Our target was flavin reductase.

Target sequence: MEITGPLESQQFSPQEPSQDDIDEYRRLSAEQAAGVAVVSTVWKGRDYAATVSAYLSVSYDPPTMLVSLYEGSRIAQAVAASGQWALTILTTDQRRQANWLASPGTPVEGLLAQVPFRRGPATGCAVLDGGLAYFEAATTAVHEAATHLLVVGEVVSMGSDAQWHPGISPLLHYAGDYRSLKAQ

Starting minibinder sequence: MSKKEQYKDFLNEKFGEGAFDEFIEEGIPQYIAEFVKENNLDLSTEDIFDLFDTVAEYAKENGFDPFFIQ

Computed backbone of the complex, before any changes:
């Protein structure tokens, strides 16, 4: 391991970063390992879904989750309009589903044709089969932050897939790639 | 020739003229679904994901990232 000199740092003016600053932020922020999930909703009779890693548990009491969505995406607009959504936490067995739902542009037809799912009992939003856990949420707040919407939802239904098996592991994303936990 | 133009040529050759523009606008999953339908292909989910993975990996190797994880 080679460590030479002080750690690199950079400062830039708020509101107008250079492209170099943006690129470096993208590189550094990729060091945050994150669990991978799918956010889904139904709006005007159509399913919308997208792979996310920018989500978190806000509160246990009441159970509350937050997801950050690019404001220009169809999923963000659909979630904002519908006021309800589901989030399925994925396993490493679902990497291909995650890639499928991470492509730019929301498929209008056939989006979930290759993705096994069931309807959430509280919202009717798609819940992917075989995930580690799922949550259905009713939106309580939407905050604008830069290019994104921070969507806060109170959990109205939740559960897990009962088909645990040896080797089941959460799907992770780190440094631009999907990763898995190794057995200890 | 830029990597973007090489990727465009690959998609157009494999999927027909205009495929690159549709991938940019509609995304790879939508285009594959239409390709399967228009050609009456009987592909399993695994076959479709194999096709998707192949196109996506080729795009990444040529400097075009087809993914956006939120």
């Amino acid at each position: 391991m080679e460590i030479t000199g002080p750690l690199e740092s950079q400062q830039f003016s708020p509101q107008e970063p250079s492209q170099d600053d943006i690129d470096e932020y993208r590189r550094l922020s990729a060091e945050q390992a994150a669990g991978v999930a799918v956010v889904s909703t139904v709006w005007k009779g159509r399913d919308y879904a997208a792979t996310v890693s920018a989500y978190l548990s806000v509160s246990y009491d009441p159970p509350t989750m937050l997801v950050s969505l690019y404001e220009g995406s169809r999923i963000a607009q659909a979630v904002a309009a519908s006021g309800q959504w589901a989030l399925t936490i994925l396993t490493t067995d679902q990497r291909r589903q995650a890639n499928w739902l991470a492509s730019p542009g929301t498929p209008v037809e056939g989006l979930l044709a290759q993705v096994p799912f069931r309807r959430g009992p509280a919202t009717g939003c798609a819940v992917l089969d075989g995930g580690l856990a799922y949550f259905e949420a009713a939106t309580t707040a939407v905050h604008e932050a830069a290019t994104h919407l921070l969507v806060v939802g109170e959990v109205v239904s939740m559960g897990s897939d009962a088909q645990w098996h040896p080797g089941i592991s959460p799907l992770l994303h780190y440094a631009g790639d999907y990763r898995s936990l190794k057995a200890q | 020739m830029s990597k973007k133009e090489q990727y465009k040529d690959f998609l157009n050759e494999k999927f027909g003229e205009g495929a690159f523009d549709e991938f940019i606008e509609e995304g790879i999953p939508q285009y594959i679904a239409e390709f399967v339908k228009e050609n009456n292909l009987d592909l399993s989910t695994e076959d479709i994901f194999d096709l998707f993975d192949t196109v996506a990996e080729y795009a990444k190797e040529n400097g075009f990232d087809p993914f956006f994880i939120q």

Every structure and binding effect described here was predicted by computer, and none was measured at the bench.

The first variant combined p.Ile48Arg and p.Phe49Gln, and its predicted affinity declined sharply. In the starting design, both residues sat in the binder's fourth helix and lay against the target's Trp100 and Gln114, with Phe49 also reaching the target's Arg96 and Gln97. The variant could not be placed reliably on the target. Polar side chains probably made poor partners for the broad tryptophan ring, though we could not separate their effects. We kept the starting design.

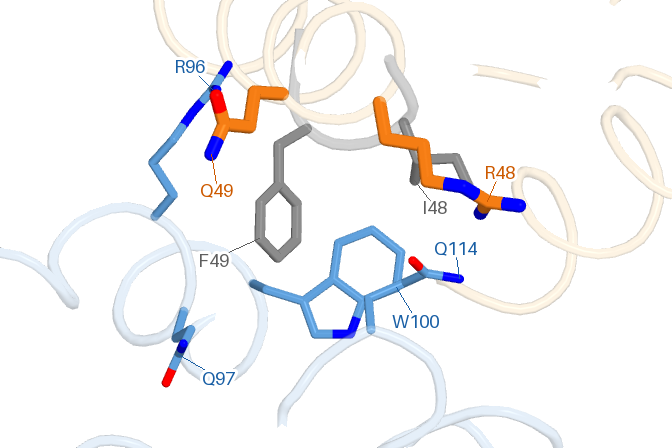
Substitutions p.Ile48Arg and p.Phe49Gln are overlaid on the earlier pose, with old side chains gray, new ones orange, and target Arg96, Gln97, Trp100 and Gln114 blue. Dashes in these pictures mark polar contacts in a single prediction; the text follows the consensus of the predictions, so the two can differ.

Next came p.Pro29Ser, in the third helix, which our model estimated boosted binding. The proline had rested against the target's Trp100 and Ser103. Serine stayed against Trp100, hydrogen-bonded to its backbone and to Ser103, and touched the target's Pro107. The backbone of binder Ile28 also gained a bond to Ser103. Unlike proline, serine offered a backbone NH and a hydroxyl, and those donors plausibly explained the gain. This became the best design so far.

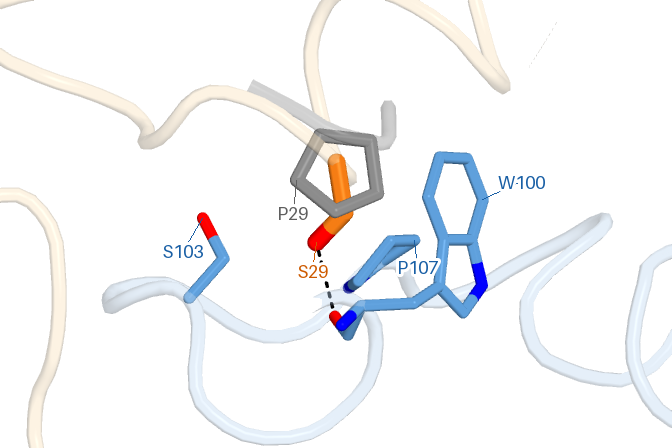
Substitution p.Pro29Ser is shown with target Trp100, Ser103 and Pro107.

With p.Ile32Val and p.Asp53Trp, the modelled association seemed to deteriorate badly. In the third helix, valine still touched the target's Trp100, as isoleucine had. In the fourth, Asp53's salt bridge to target Arg96 gave way to a tryptophan leaning on target Asn99. Losing that charge pair may have been costly, even though binder Glu46 picked up a bridge to Arg96, but the smaller valine could also have contributed. We kept neither substitution.

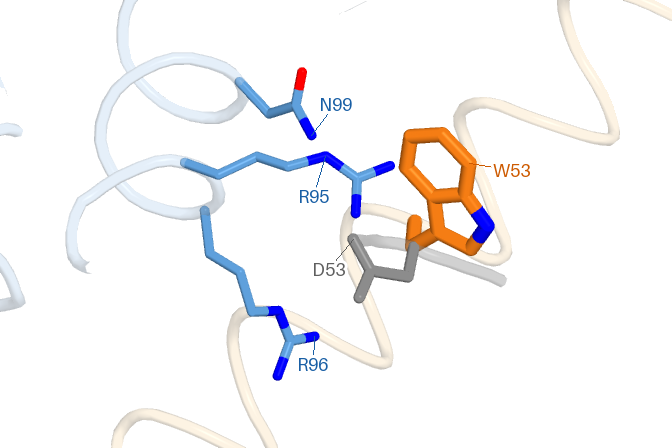
Substitution p.Asp53Trp is shown with target Arg95, Arg96 and Asn99.

The p.Gln30Val variant was set against the best design so far, and its predicted binding was about the same. This third-helix glutamine had touched the target's Pro107 and hydrogen-bonded to its Arg74 and Val108 backbone. Valine met target Thr106 instead, and the binder's Ser29 and Ala33 also lost touch with Pro107. Apparently those contacts were replaceable. Gln30 stayed.

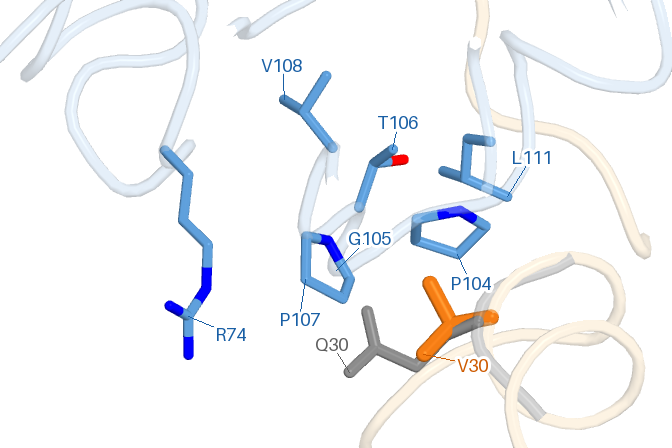
Substitution p.Gln30Val appears among target residues including Arg74, Thr106, Pro107 and Val108.

Following p.Ile69Val, the target was expected to be bound about as well as by the best design so far. In the binder's tail, Ile69 had nestled among the target's Thr51, Val52, His173 and Tyr178. The shorter valine no longer reached Tyr178, and binder Gln70 lost its hydrogen bond to target Ser73. A smaller branched hydrophobe seemed adequate here, but we retained isoleucine.

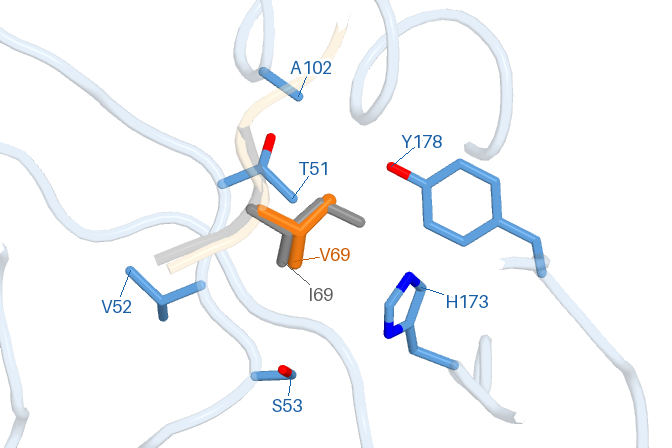
Substitution p.Ile69Val appears among target residues including Thr51, Val52, His173 and Tyr178.

For the variant pairing p.Phe49Ala with p.Ile69Val, computed affinity fell steeply. No trustworthy arrangement of the complex emerged, so we had no new contacts to inspect. Because the valine alone had been tolerated, suspicion fell on the alanine, whose methyl group could hardly replace a phenyl ring spanning the target's Arg96, Gln97, Trp100 and Gln114. The pair was dropped.

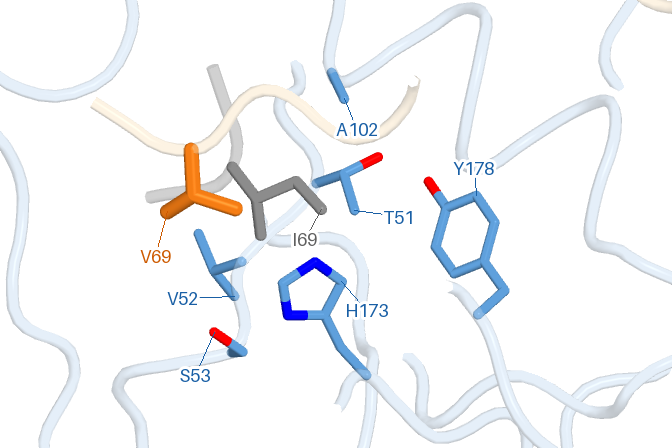
The p.Ile69Val substitution of this pair is shown near target Thr51, Val52, His173 and Tyr178.

Our model estimated that p.Ser44Gln together with p.Thr45Ile diminished binding. Binder position 44, in a loop, made no lasting contact with either side chain. Thr45, in the fourth helix, had both touched and hydrogen-bonded to target Gln114, whereas isoleucine only touched it. The missing hydroxyl was a reasonable explanation, although the loop substitution could have mattered, and third-helix contacts with target Pro107 also disappeared. Neither substitution went forward.

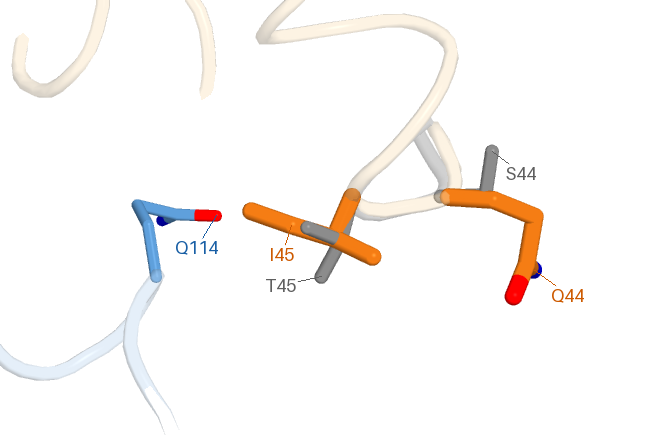
Substitutions p.Ser44Gln and p.Thr45Ile are shown with target Gln114.

With p.Phe49Asn, the predicted association seemed to deteriorate severely. Here position 49 changed alone, and that sufficed to leave the binder without a dependable placement. A small polar amide presumably could not cover the target's Trp100 and the hydrocarbon stretches of its Arg96, Gln97 and Gln114 as the ring had. That reading also fitted the earlier glutamine and alanine variants. Phe49 stayed.

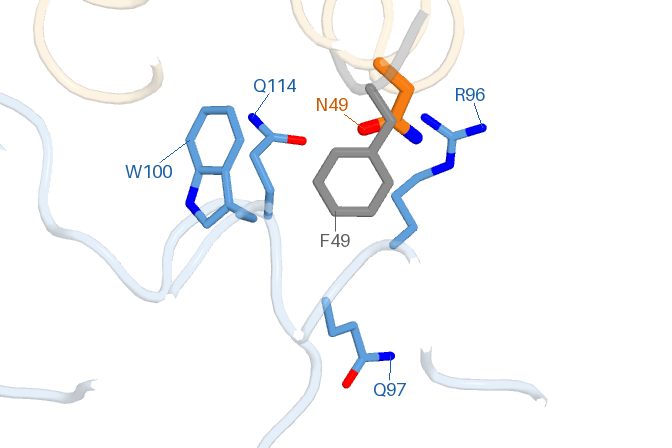
Substitution p.Phe49Asn is shown with target Arg96, Gln97, Trp100 and Gln114.

A variant carrying p.Phe15Tyr and p.Ala33Leu was compared with the best design so far, and its computed binding was far superior. Binder position 15, in the first helix, had no stable target contact before or after. In the third helix, Ala33 had touched target Pro107, whereas leucine reached the target's Trp100, Gly110 and Leu111. The binder's Glu26, Gly27 and Phe68 also gained contacts with target Pro104, while the losses included a salt bridge from binder Lys37 to target Glu109. Fuller hydrophobic packing around the tryptophan was an appealing explanation, but neither substitution was tested alone. We carried both forward.

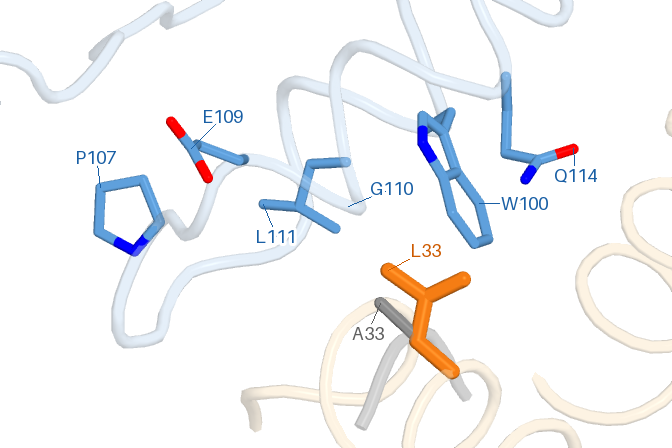
Substitution p.Ala33Leu appears among target residues including Trp100, Pro107, Gly110 and Leu111.

Following p.Phe20Leu, the target was predicted to be held about as well as before. Neither side chain at this second-helix position engaged the target consistently. Binder Glu26 lost its contact with target Pro104, apparently at little cost. We stayed with phenylalanine.

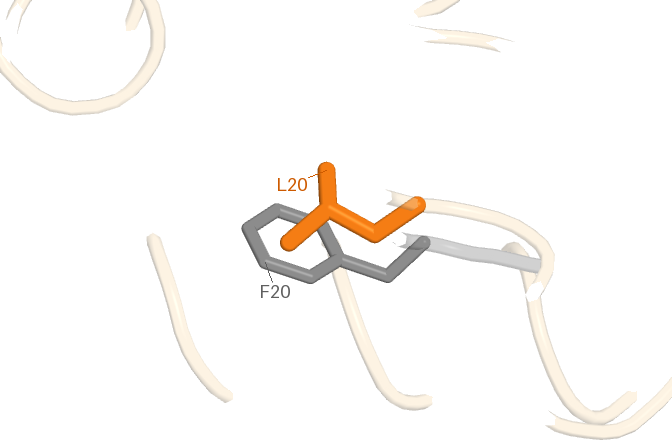
Substitution p.Phe20Leu is shown, with no target residue near enough to draw.

For the p.Phe68Lys variant, predicted affinity declined. In the binder's tail, lysine preserved the backbone hydrogen bond to target Ala102 and the contact with target Pro104, but gave up phenylalanine's contact with target Tyr70. Nearby, binder Gln70 let go of the target's Val52 and Ser73. The ring probably suited the tyrosine and steadied the tail better than a flexible, charged chain did. Phe68 remained.

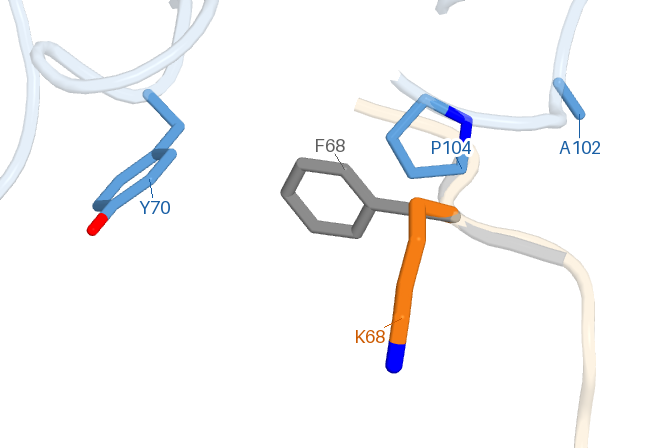
Substitution p.Phe68Lys is shown with target Tyr70, Ala102 and Pro104.

Then came p.Ile28Ser with p.Thr45Tyr, which our model estimated greatly diminished binding. Binder position 28, in the third helix, kept its backbone bond to target Ser103. Tyr45 lay against the target's Ala113 and Gln114, exchanging threonine's hydrogen bond to Gln114 for one to the Ala113 backbone. Meanwhile, binder Ser29 lost its bond to the backbone of target Trp100, and binder Glu26 and Gly27 parted from target Pro104. Either the smaller serine or the bulkier tyrosine might have disturbed the fit, and we discarded both.

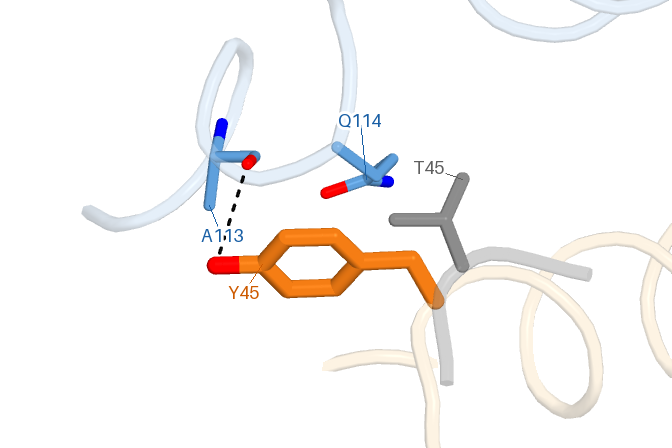
Substitution p.Thr45Tyr is shown with target Ala113 and Gln114.

With p.Ser29Pro and p.Phe49Glu, the modelled association appeared to weaken drastically. No credible bound structure was found. Proline removed the donors that Ser29 had offered the target's Trp100 and Ser103, while glutamate put a charge where Phe49 had covered Trp100. Earlier variants suggested that both were harmful, and having target Arg96 nearby evidently did not rescue this one. The best design so far was unchanged.

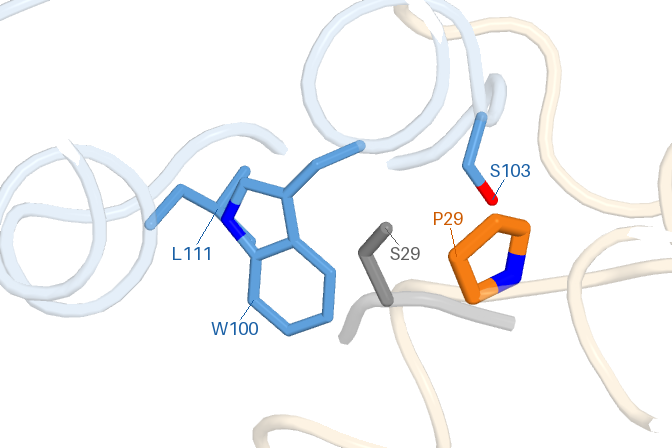
Substitution p.Ser29Pro is overlaid on the earlier pose, beside target Trp100, Ser103 and Leu111.

When the p.Phe10Tyr variant was set against the best design so far, its predicted binding was essentially indistinguishable. This first-helix position had no persistent target contact with either ring, so the added hydroxyl presumably had nothing to offer the interface. We kept Phe10.

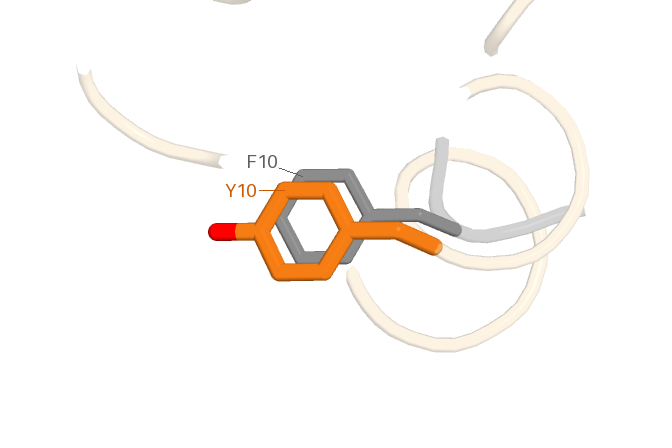
Substitution p.Phe10Tyr is shown, with no target residue within drawing range.

Following p.Ile28Met and p.Phe64Leu, the target was expected to be bound better than by the best design so far. Methionine made the same backbone bond to target Ser103 as isoleucine, and binder position 64, in a loop, had no sustained contact either way. Binder Glu26 and Gly27 actually lost their contacts with target Pro104, as did binder Phe52 with target Ser103. The contacts did not explain the gain, and we could not assign it to either substitution. Both were kept.

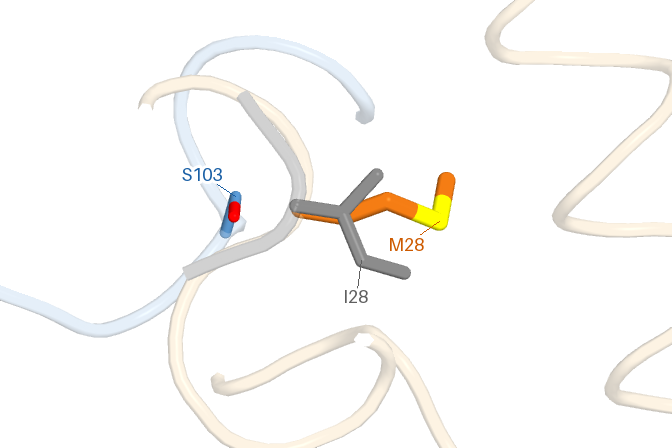
Substitution p.Ile28Met is shown with target Ser103.

That variant was the best overall. It carried p.Phe15Tyr, p.Ile28Met, p.Pro29Ser, p.Ala33Leu and p.Phe64Leu, had a confidently modelled interface, and was predicted to bind far better than the starting design.

Final sequence: MSKKEQYKDFLNEKYGEGAFDEFIEEGMSQYILEFVKENNLDLSTEDIFDLFDTVAEYAKENGLDPFFIQ

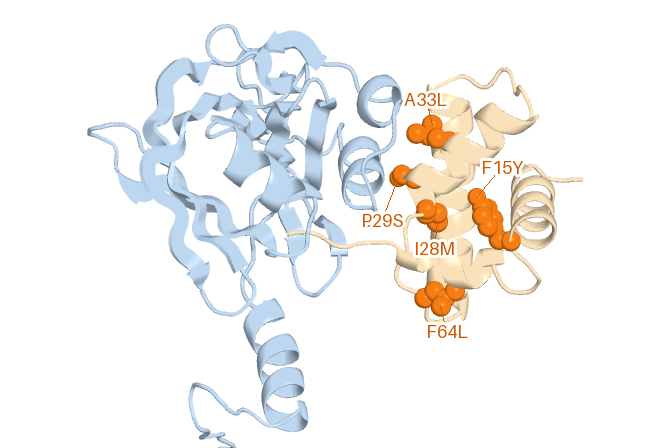
The whole final complex is shown with the target pale blue, the binder pale orange, and side chains that differ from the start as orange spheres.

So what did this target want? Above all, the predictions favored hydrophobic cover for its Trp100, supplied by the binder's Leu33, Ile48, Phe49 and Phe52. The evidence was clearest for the aromatic ring at position 49. Beside that patch, they favored a small hydrogen-bonding residue, serine, at binder position 29. The best design also retained Thr45 to bond with target Gln114, and acidic Asp50 and Asp53 to pair with target Arg96, although none of these was tested alone.

In the binder's tail, the predictions preferred phenylalanine to lysine at position 68, against target Tyr70, and accepted either isoleucine or valine at 69. Binder Gln70, never varied, bonded backbone to backbone with the target's Thr51, Ser53 and Ala54. The choices to avoid were proline at binder position 29, lysine at 68, and small, polar or charged residues at 49. More tentatively, since they came in pairs, the predictions also argued against a charge at 48, bulkier replacements for threonine at 45, and giving up the acid at 53.